Student: The target is an ArsR-type helix-turn-helix protein from Psittacicella: MDIAKFSEIASALANENRVKIMSFIAEHGEQCAQGLLEHFHFSQPTMSQHIRVLRQSQLLIMRKEGRWQFFAINTALLNEFNAFIKTRMIDPISLEDLNPAFVNRLKFDYQKKSK

The starting nanobody is: QVQLVESGGGLVQAGDSLRLSCAASGRTFSNHGMGWFRQALGKEREFVAVISPRRGRTYYTDSVKGRFTISRDNAKNTVYLQMNSLKPEDTAVYYCARQFFSPKDGYDKEKHYMYWGQGTQVTVSS

Predicted starting complex, target first:
Amino acid sequence: MDIAKFSEIASALANENRVKIMSFIAEHGEQCAQGLLEHFHFSQPTMSQHIRVLRQSQLLIMRKEGRWQFFAINTALLNEFNAFIKTRMIDPISLEDLNPAFVNRLKFDYQKKSK
Amino acid sequence: QVQLVESGGGLVQAGDSLRLSCAASGRTFSNHGMGWFRQALGKEREFVAVISPRRGRTYYTDSVKGRFTISRDNAKNTVYLQMNSLKPEDTAVYYCARQFFSPKDGYDKEKHYMYWGQGTQVTVSS
């Protein structure tokens, strides 16, 4: 995942309703737009716009079943997004840069256990 | 395209147990709720039980609570109904059904189920 793709996904998630839609689908399984509309206080055009944004970022995968479109979480993409934060934003921070006293206690405890 | 096939029905005596199975074909079984309905002769089809996707939350009609248990095995694409302490009033054709989506209300309403099996007969003699 490159920075441009990461930014696209972050932008798609920068809306409370889209985060709620993603969480609902994760909890309740794949949904069509009609099923989502039963649980949200907005119009069909608004739901369609949210689904479009989530699909364009590939956060939602669409599957056809008869005349219906079902939307499911792209879990592989979410795992990549999560790993990007860890690898690029968390792991480069040195333990010594965070809290020298805490790091010294961790080093002391580790040495005591390994002996 | 989803096909549902029930099995395990039969003739039993009051107090006996039966286990119904519903094999689902097609993709995404684990992403949808599964339910059981039943229809006695001359009556409307009625809700029996449902199990949600993901967390496996279960709901039952009052007349079967404590006697029937719905479960699912996502690896086998199969939903089960364990029926204990059977009564003559449990006599019906039992149908497996897949939810269309997770409804806000009316998990017991037929309109929320998209696919239906052909049914399996359960007959409980006194």
């Amino acid at each position: 995942m490159d920075i441009a793709k990461f930014s696209e996904i972050a932008s798609a998630l920068a809306n409370e309703n889209r985060v709620k839609i993603m969480s609902f689908i994760a909890e309740h399984g794949e949904q069509c737009a009609q099923g989502l509309l039963e649980h949200f206080h907005f119009s069909q055009p608004t739901m369609s716009q949210h689904i479009r944004v989530l699909r364009q970022s590939q956060l939602l995968i669409m599957r056809k079943e008869g005349r219906w479109q079902f939307f499911a979480i792209n879990t592989a993409l979410l795992n990549e997004f999560n790993a990007f934060i860890k690898t690029r934003m968390i792991d480069p921070i040195s333990l010594e840069d965070l809290n020298p006293a805490f790091v010294n206690r961790l080093k002391f405890d580790y040495q005591k256990k390994s002996k | 395209q989803v096909q549902l096939v029930e099995s395990g029905g039969g003739l039993v005596q009051a107090g006996d147990s039966l286990r119904l199975s519903c094999a689902a074909s097609g993709r995404t079984f684990s992403n949808h709720g599964m339910g059981w309905f039943r229809q006695a002769l001359g009556k409307e089809r009625e809700f029996v039980a449902v199990i949600s996707p993901r967390r496996g939350r279960t709901y039952y009609t009052d007349s079967v609570k404590g006697r029937f248990t719905i479960s699912r095995d996502n690896a086998k694409n199969t939903v089960y109904l364990q029926m204990n302490s059977l009564k003559p009033e449990d006599t019906a054709v039992y149908y497996c059904a897949r939810q269309f989506f997770s409804p806000k209300d009316g998990y017991d309403k037929e309109k929320h189920y998209m696919y239906w099996g052909q049914g399996t007969q359960v007959t409980v003699s006194s």

How does it sit on the target?

Tutor: All the structures and binding outcomes here are computed predictions, not measurements. Numbering runs sequentially along each chain, without an antibody scheme.

CDR1 lies against target Glu30, Arg63 and Phe70. In CDR2, Pro53 rests on target His28, while three arginines gather around target Glu27. CDR3 spans target His28, the helix carrying Glu38 and His39, and the strand residues Glu65 and Trp68.

Student: Does the H32Q candidate gain or lose affinity relative to the start?

Tutor: It is predicted to lose affinity. His32 in CDR1 hydrogen-bonds to target Glu30 and packs against both it and Phe70. The glutamine variant cannot be placed reliably, so its contacts offer no explanation.

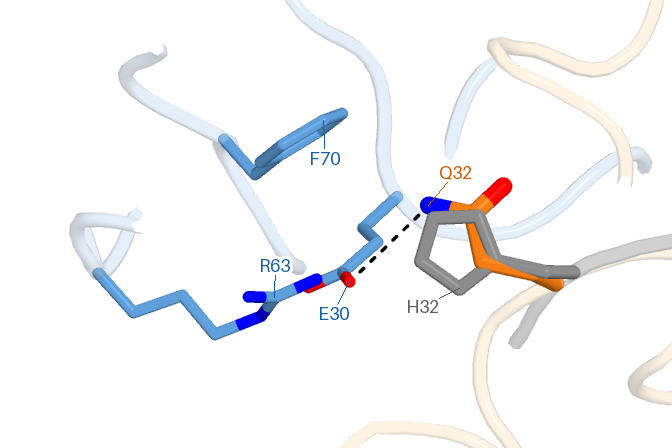
H32Q beside target Glu30, Arg63 and Phe70, with the old side chain gray, the new one orange and target residues blue. Throughout, dashed lines are the polar contacts of just the one model drawn; the text counts only contacts that most of the models share.

Student: What is the net effect of F100I?

Tutor: A net gain in predicted binding, making this the incumbent, the design to beat. In CDR3, Phe100 touches only target Trp68, whereas isoleucine meets Phe70 too. Its branched shape may fit this aromatic pair better. Binder Ser102 also gains a hydrogen bond to target Gln31.

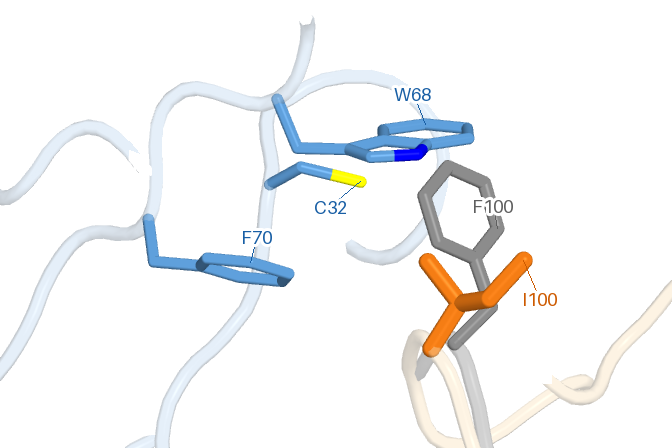
F100I with target Cys32, Trp68 and Phe70.

Student: Does S102Y leave binding better or worse?

Tutor: Better, in the model, and it is carried forward. This CDR3 position gives up serine's hydrogen bonds to target Gln31 and the His28 backbone, but keeps its own backbone bonds to Gln31 and His39. Tyrosine nestles against target Phe24, His28 and His39, suggesting that this cluster of rings rewards another ring.

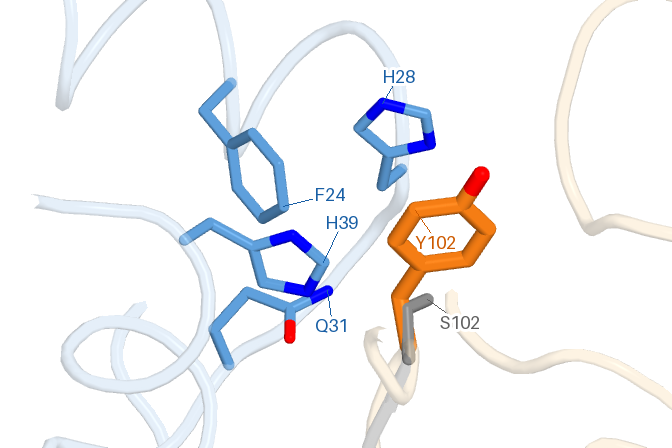
S102Y with target Phe24, His28, Gln31 and His39.

Student: Does N31D gain or lose affinity?

Tutor: Neither, by prediction, so Asn31 stays in CDR1. Both residues hydrogen-bond to the backbone of target Glu30. Aspartate adds contact with target Gly29 but brings a negative charge near Glu30, and the effects may cancel.

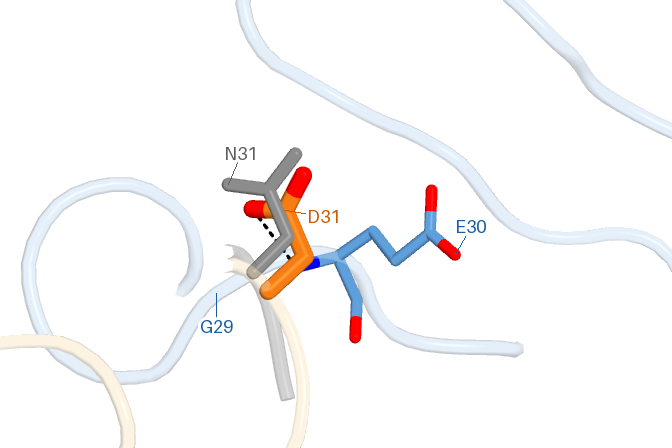
N31D with target Gly29 and Glu30.

Student: What is the net effect of H32Q on the present incumbent?

Tutor: A large predicted loss. Glutamine preserves the hydrogen bond to target Glu30 but lacks histidine's contact with Phe70. Binder Phe101 and Met114 also leave target Trp68, so reduced packing on that aromatic patch may be the cost.

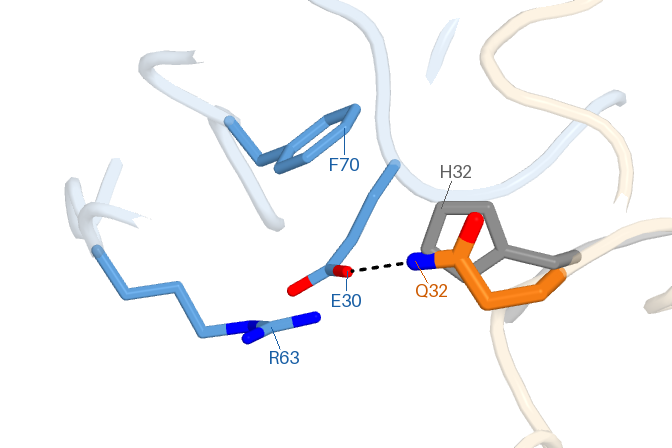
H32Q with target Glu30, Arg63 and Phe70.

Student: Is binding better or worse with K104R?

Tutor: Worse, as modelled. Either CDR3 residue lies against target Glu38 and His39 and bonds to Glu38 through its backbone. Binder Arg57 loses some packing against target Glu27, but the local contacts don't explain the decline.

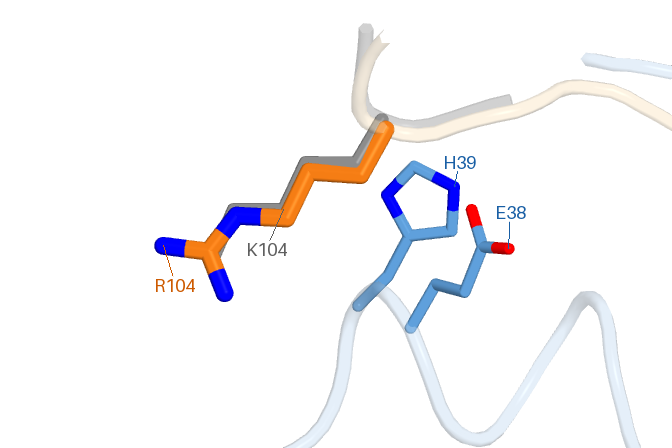
K104R with target Glu38 and His39.

Student: Does affinity rise or fall with I100V?

Tutor: It is expected to fall. Valine, one carbon smaller, still touches target Trp68 but misses Phe70. That supports the idea that this position should bridge both rings.

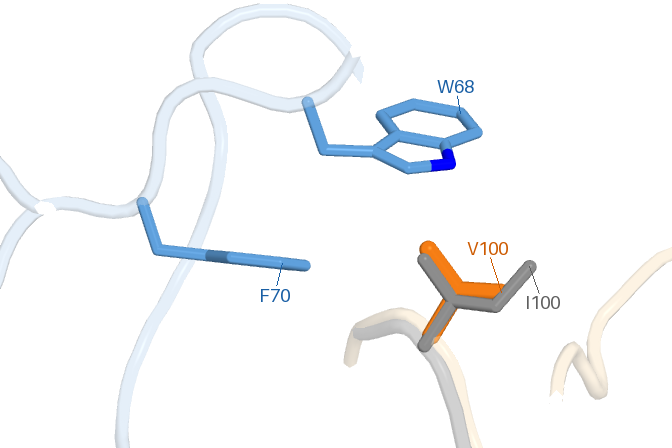
I100V with target Trp68 and Phe70.

Student: What is the net effect of Y102M/P103D?

Tutor: A large loss in computed binding. Of tyrosine's contacts, methionine retains only target His28, and both backbone hydrogen bonds vanish. Next door in CDR3, Pro103 only grazes the target, while aspartate puts a like charge near target Glu38, to which binder Lys104 loses its backbone bond. Either mutation, or both, could be responsible.

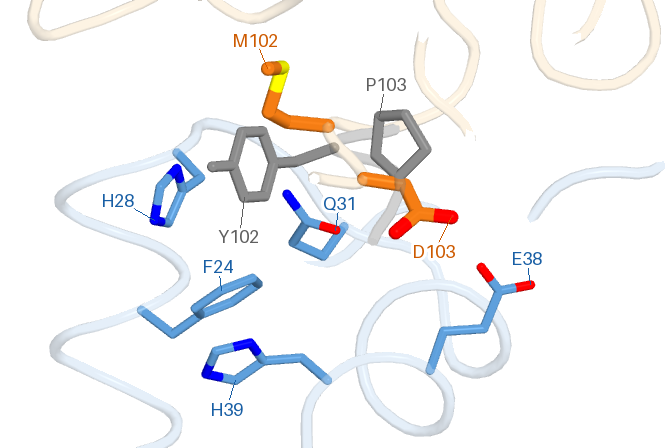
Y102M/P103D with target Phe24, His28, Gln31, Glu38 and His39.

Student: Does H32Q/Y115K bind better or worse than the incumbent?

Tutor: Better, by prediction, and both mutations are kept. At the end of CDR3, Lys115 forms a salt bridge with target Glu65, replacing tyrosine's hydrogen bond and packing. Gln32 bonds to and rests against target Glu30, without histidine's Phe70 contact.

Since H32Q alone does much worse on this same design, the new charge pair plausibly drives the gain. Y115K is never tried alone, though, so whether glutamine helps in its company is unknown.

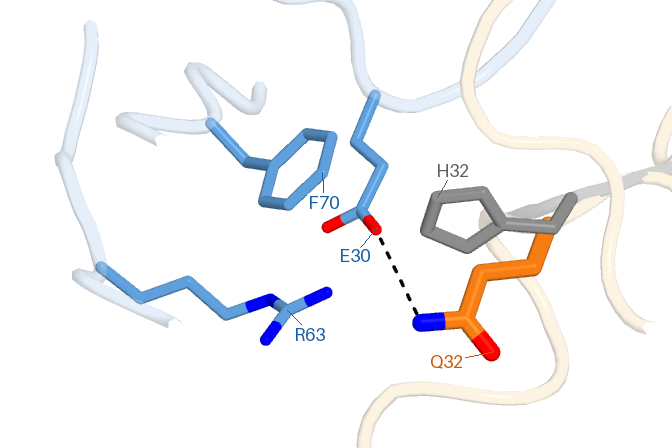
The H32Q mutation of the pair, with target Glu30, Arg63 and Phe70.

Student: Does P53Y gain or lose affinity?

Tutor: It loses a great deal of predicted affinity. Proline in CDR2 sits against target His28, while tyrosine finds no lasting contact. CDR1 suffers too, including the hydrogen bond from Gln32 to target Glu30, so the bulky ring may disturb how both loops sit.

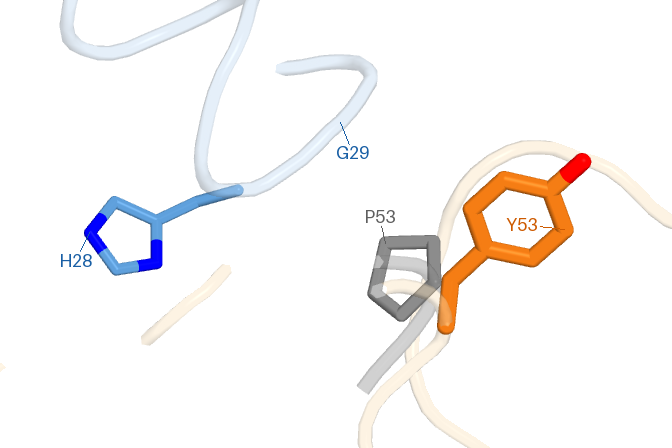
P53Y with target His28 and Gly29.

Student: And the net effect of P53K?

Tutor: A large modelled loss. Lysine still touches target His28, but binder Gln32 and Arg55 lose their packing against target Glu30 and Glu27, respectively. Both replacements suggest that proline's compact, rigid shape helps position the surrounding residues.

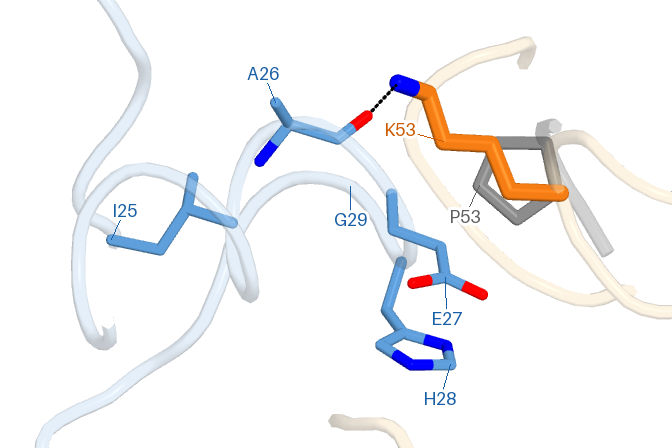
P53K with target Ile25 through Gly29.

Student: Is T28W/R57H better or worse?

Tutor: Neither; predicted binding is about equal, and the incumbent stays. In CDR1, Thr28 touches only target Arg63, while tryptophan spreads over Glu30, Ile61 through Arg63, and Phe70 through Ala72. In CDR2, histidine merely brushes target Glu27, giving up arginine's salt bridge. A gain might offset a loss, or both might matter little.

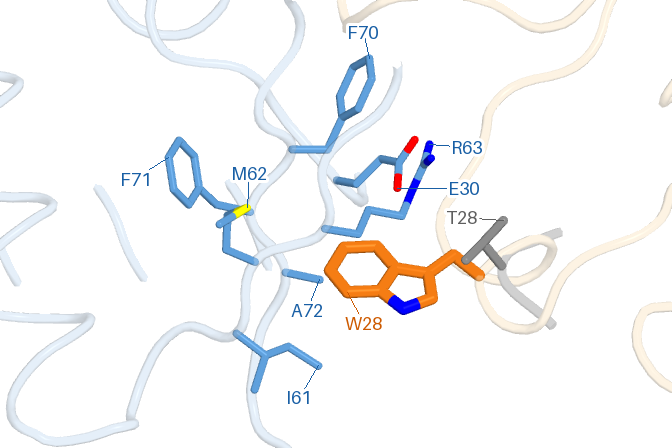
The T28W mutation of the pair, with target Glu30, Ile61 through Arg63, and Phe70 through Ala72.

Student: Does F101L gain or lose affinity?

Tutor: Computed affinity drops sharply. Phe101 in CDR3 lies across target Cys32, Gln34, Gly35 and Glu38, where glycine's lack of a side chain may make room for a flat ring. The leucine variant has no dependable modelled placement, so that reading is tentative.

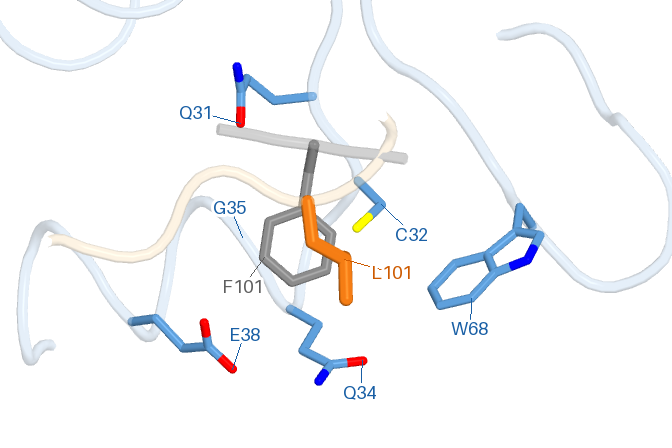
F101L with target Gln31, Cys32, Gln34, Gly35, Glu38 and Trp68.

Student: What does P103V do to binding overall?

Tutor: It brings a predicted net loss. Both residues only skim target Glu38 and His39, but with valine, binder Lys104 loses its packing and backbone bond to Glu38. That bond also disappears in the candidate carrying P103D, so proline probably shapes the loop for its neighbor.

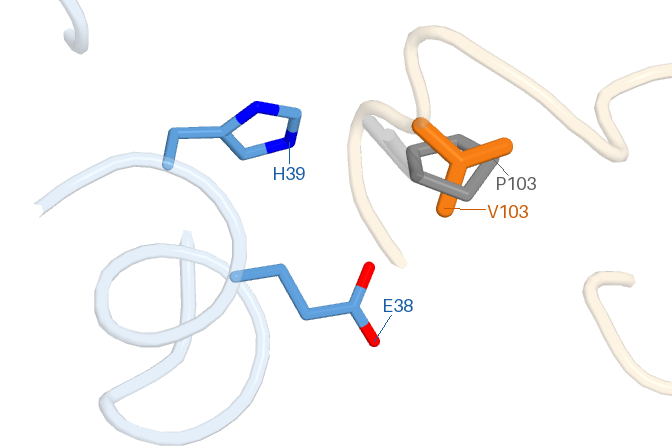
P103V with target Glu38 and His39.

Student: Does R57K leave binding better or worse?

Tutor: About equal in the model, so arginine stays. Lysine makes no consistent target contact, losing the salt bridge to Glu27, and binder Pro53 comes off target His28. That bridge seems dispensable, perhaps because binder Arg55 also pairs with Glu27.

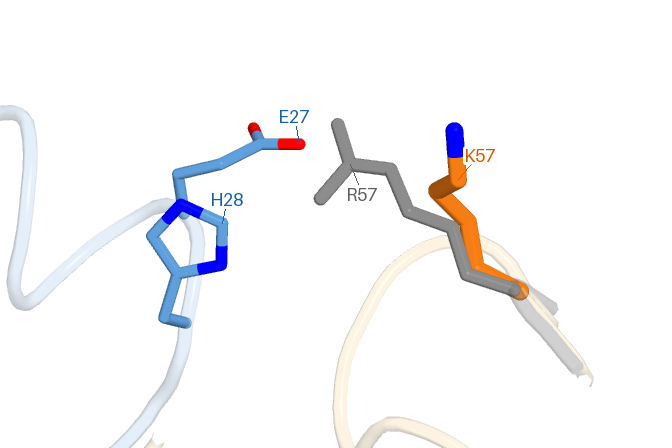
R57K with target Glu27 and His28.

Student: Does Q32F raise or lower affinity?

Tutor: It lowers predicted affinity. Phenylalanine reaches target Phe70 and still touches Glu30, but cannot make glutamine's hydrogen bond to it. Although binder Asn31 gains a bond to Glu30, a polar side chain seems to suit position 32 better in this design.

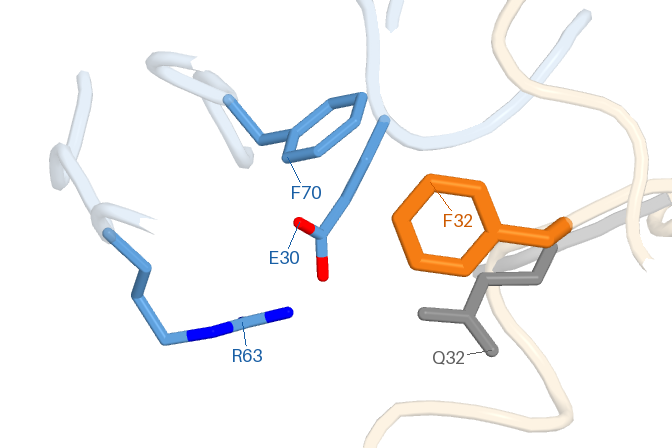
Q32F with target Glu30, Arg63 and Phe70.

Student: What is the net effect of Y102D?

Tutor: A large loss in expected binding. Aspartate touches and hydrogen-bonds to target His28, but gives up packing against Phe24 and His39 and the backbone bond to Gln31. A small, charged group probably cannot replace the ring, especially on such an acidic face.

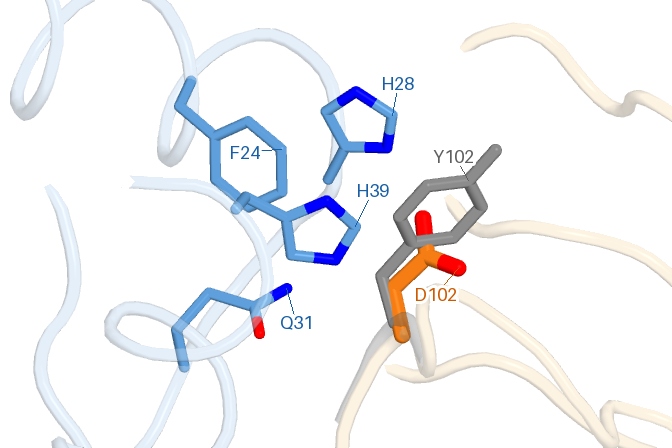
Y102D with target Phe24, His28, Gln31 and His39.

Student: Which design is best overall?

Tutor: The one carrying H32Q/F100I/S102Y/Y115K. It is predicted to bind far better than the start, with a confidently modelled interface: QVQLVESGGGLVQAGDSLRLSCAASGRTFSNQGMGWFRQALGKEREFVAVISPRRGRTYYTDSVKGRFTISRDNAKNTVYLQMNSLKPEDTAVYYCARQIFYPKDGYDKEKHYMKWGQGTQVTVSS

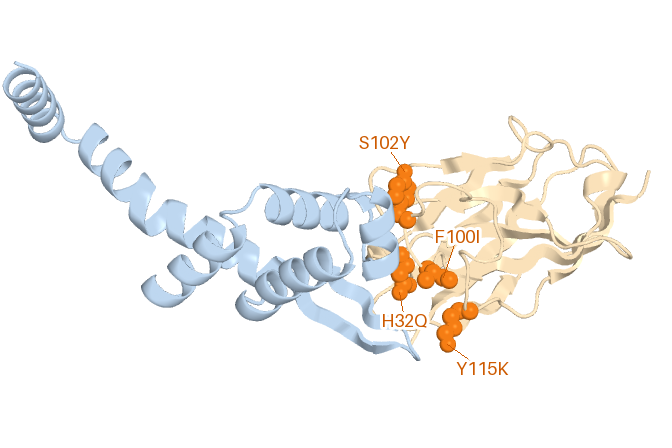
The final complex, with the target pale blue, the binder pale orange and side chains that differ from the start as orange spheres.

Student: What does this target want from a binder?

Tutor: The predictions favor a closely fitted CDR3 core: branched, hydrophobic Ile100 across target Trp68 and Phe70, aromatic Phe101 over target Gly35, and aromatic Tyr102 among target Phe24, His28 and His39.

Around that core, they favor polar or positive partners for the target's glutamates: Lys115 for Glu65 together with Gln32 for Glu30, and lysine rather than arginine at binder position 104, beside Glu38. They also favor keeping binder Pro53 and Pro103, probably for loop shape, while positions 31 and 57 tolerate some change.

They argue against shrinking the core side chains, putting acidic residues in that stretch of CDR3, or introducing H32Q alone. Extra contacts do not guarantee better predicted binding, so each mutation has to be judged within the design that carries it.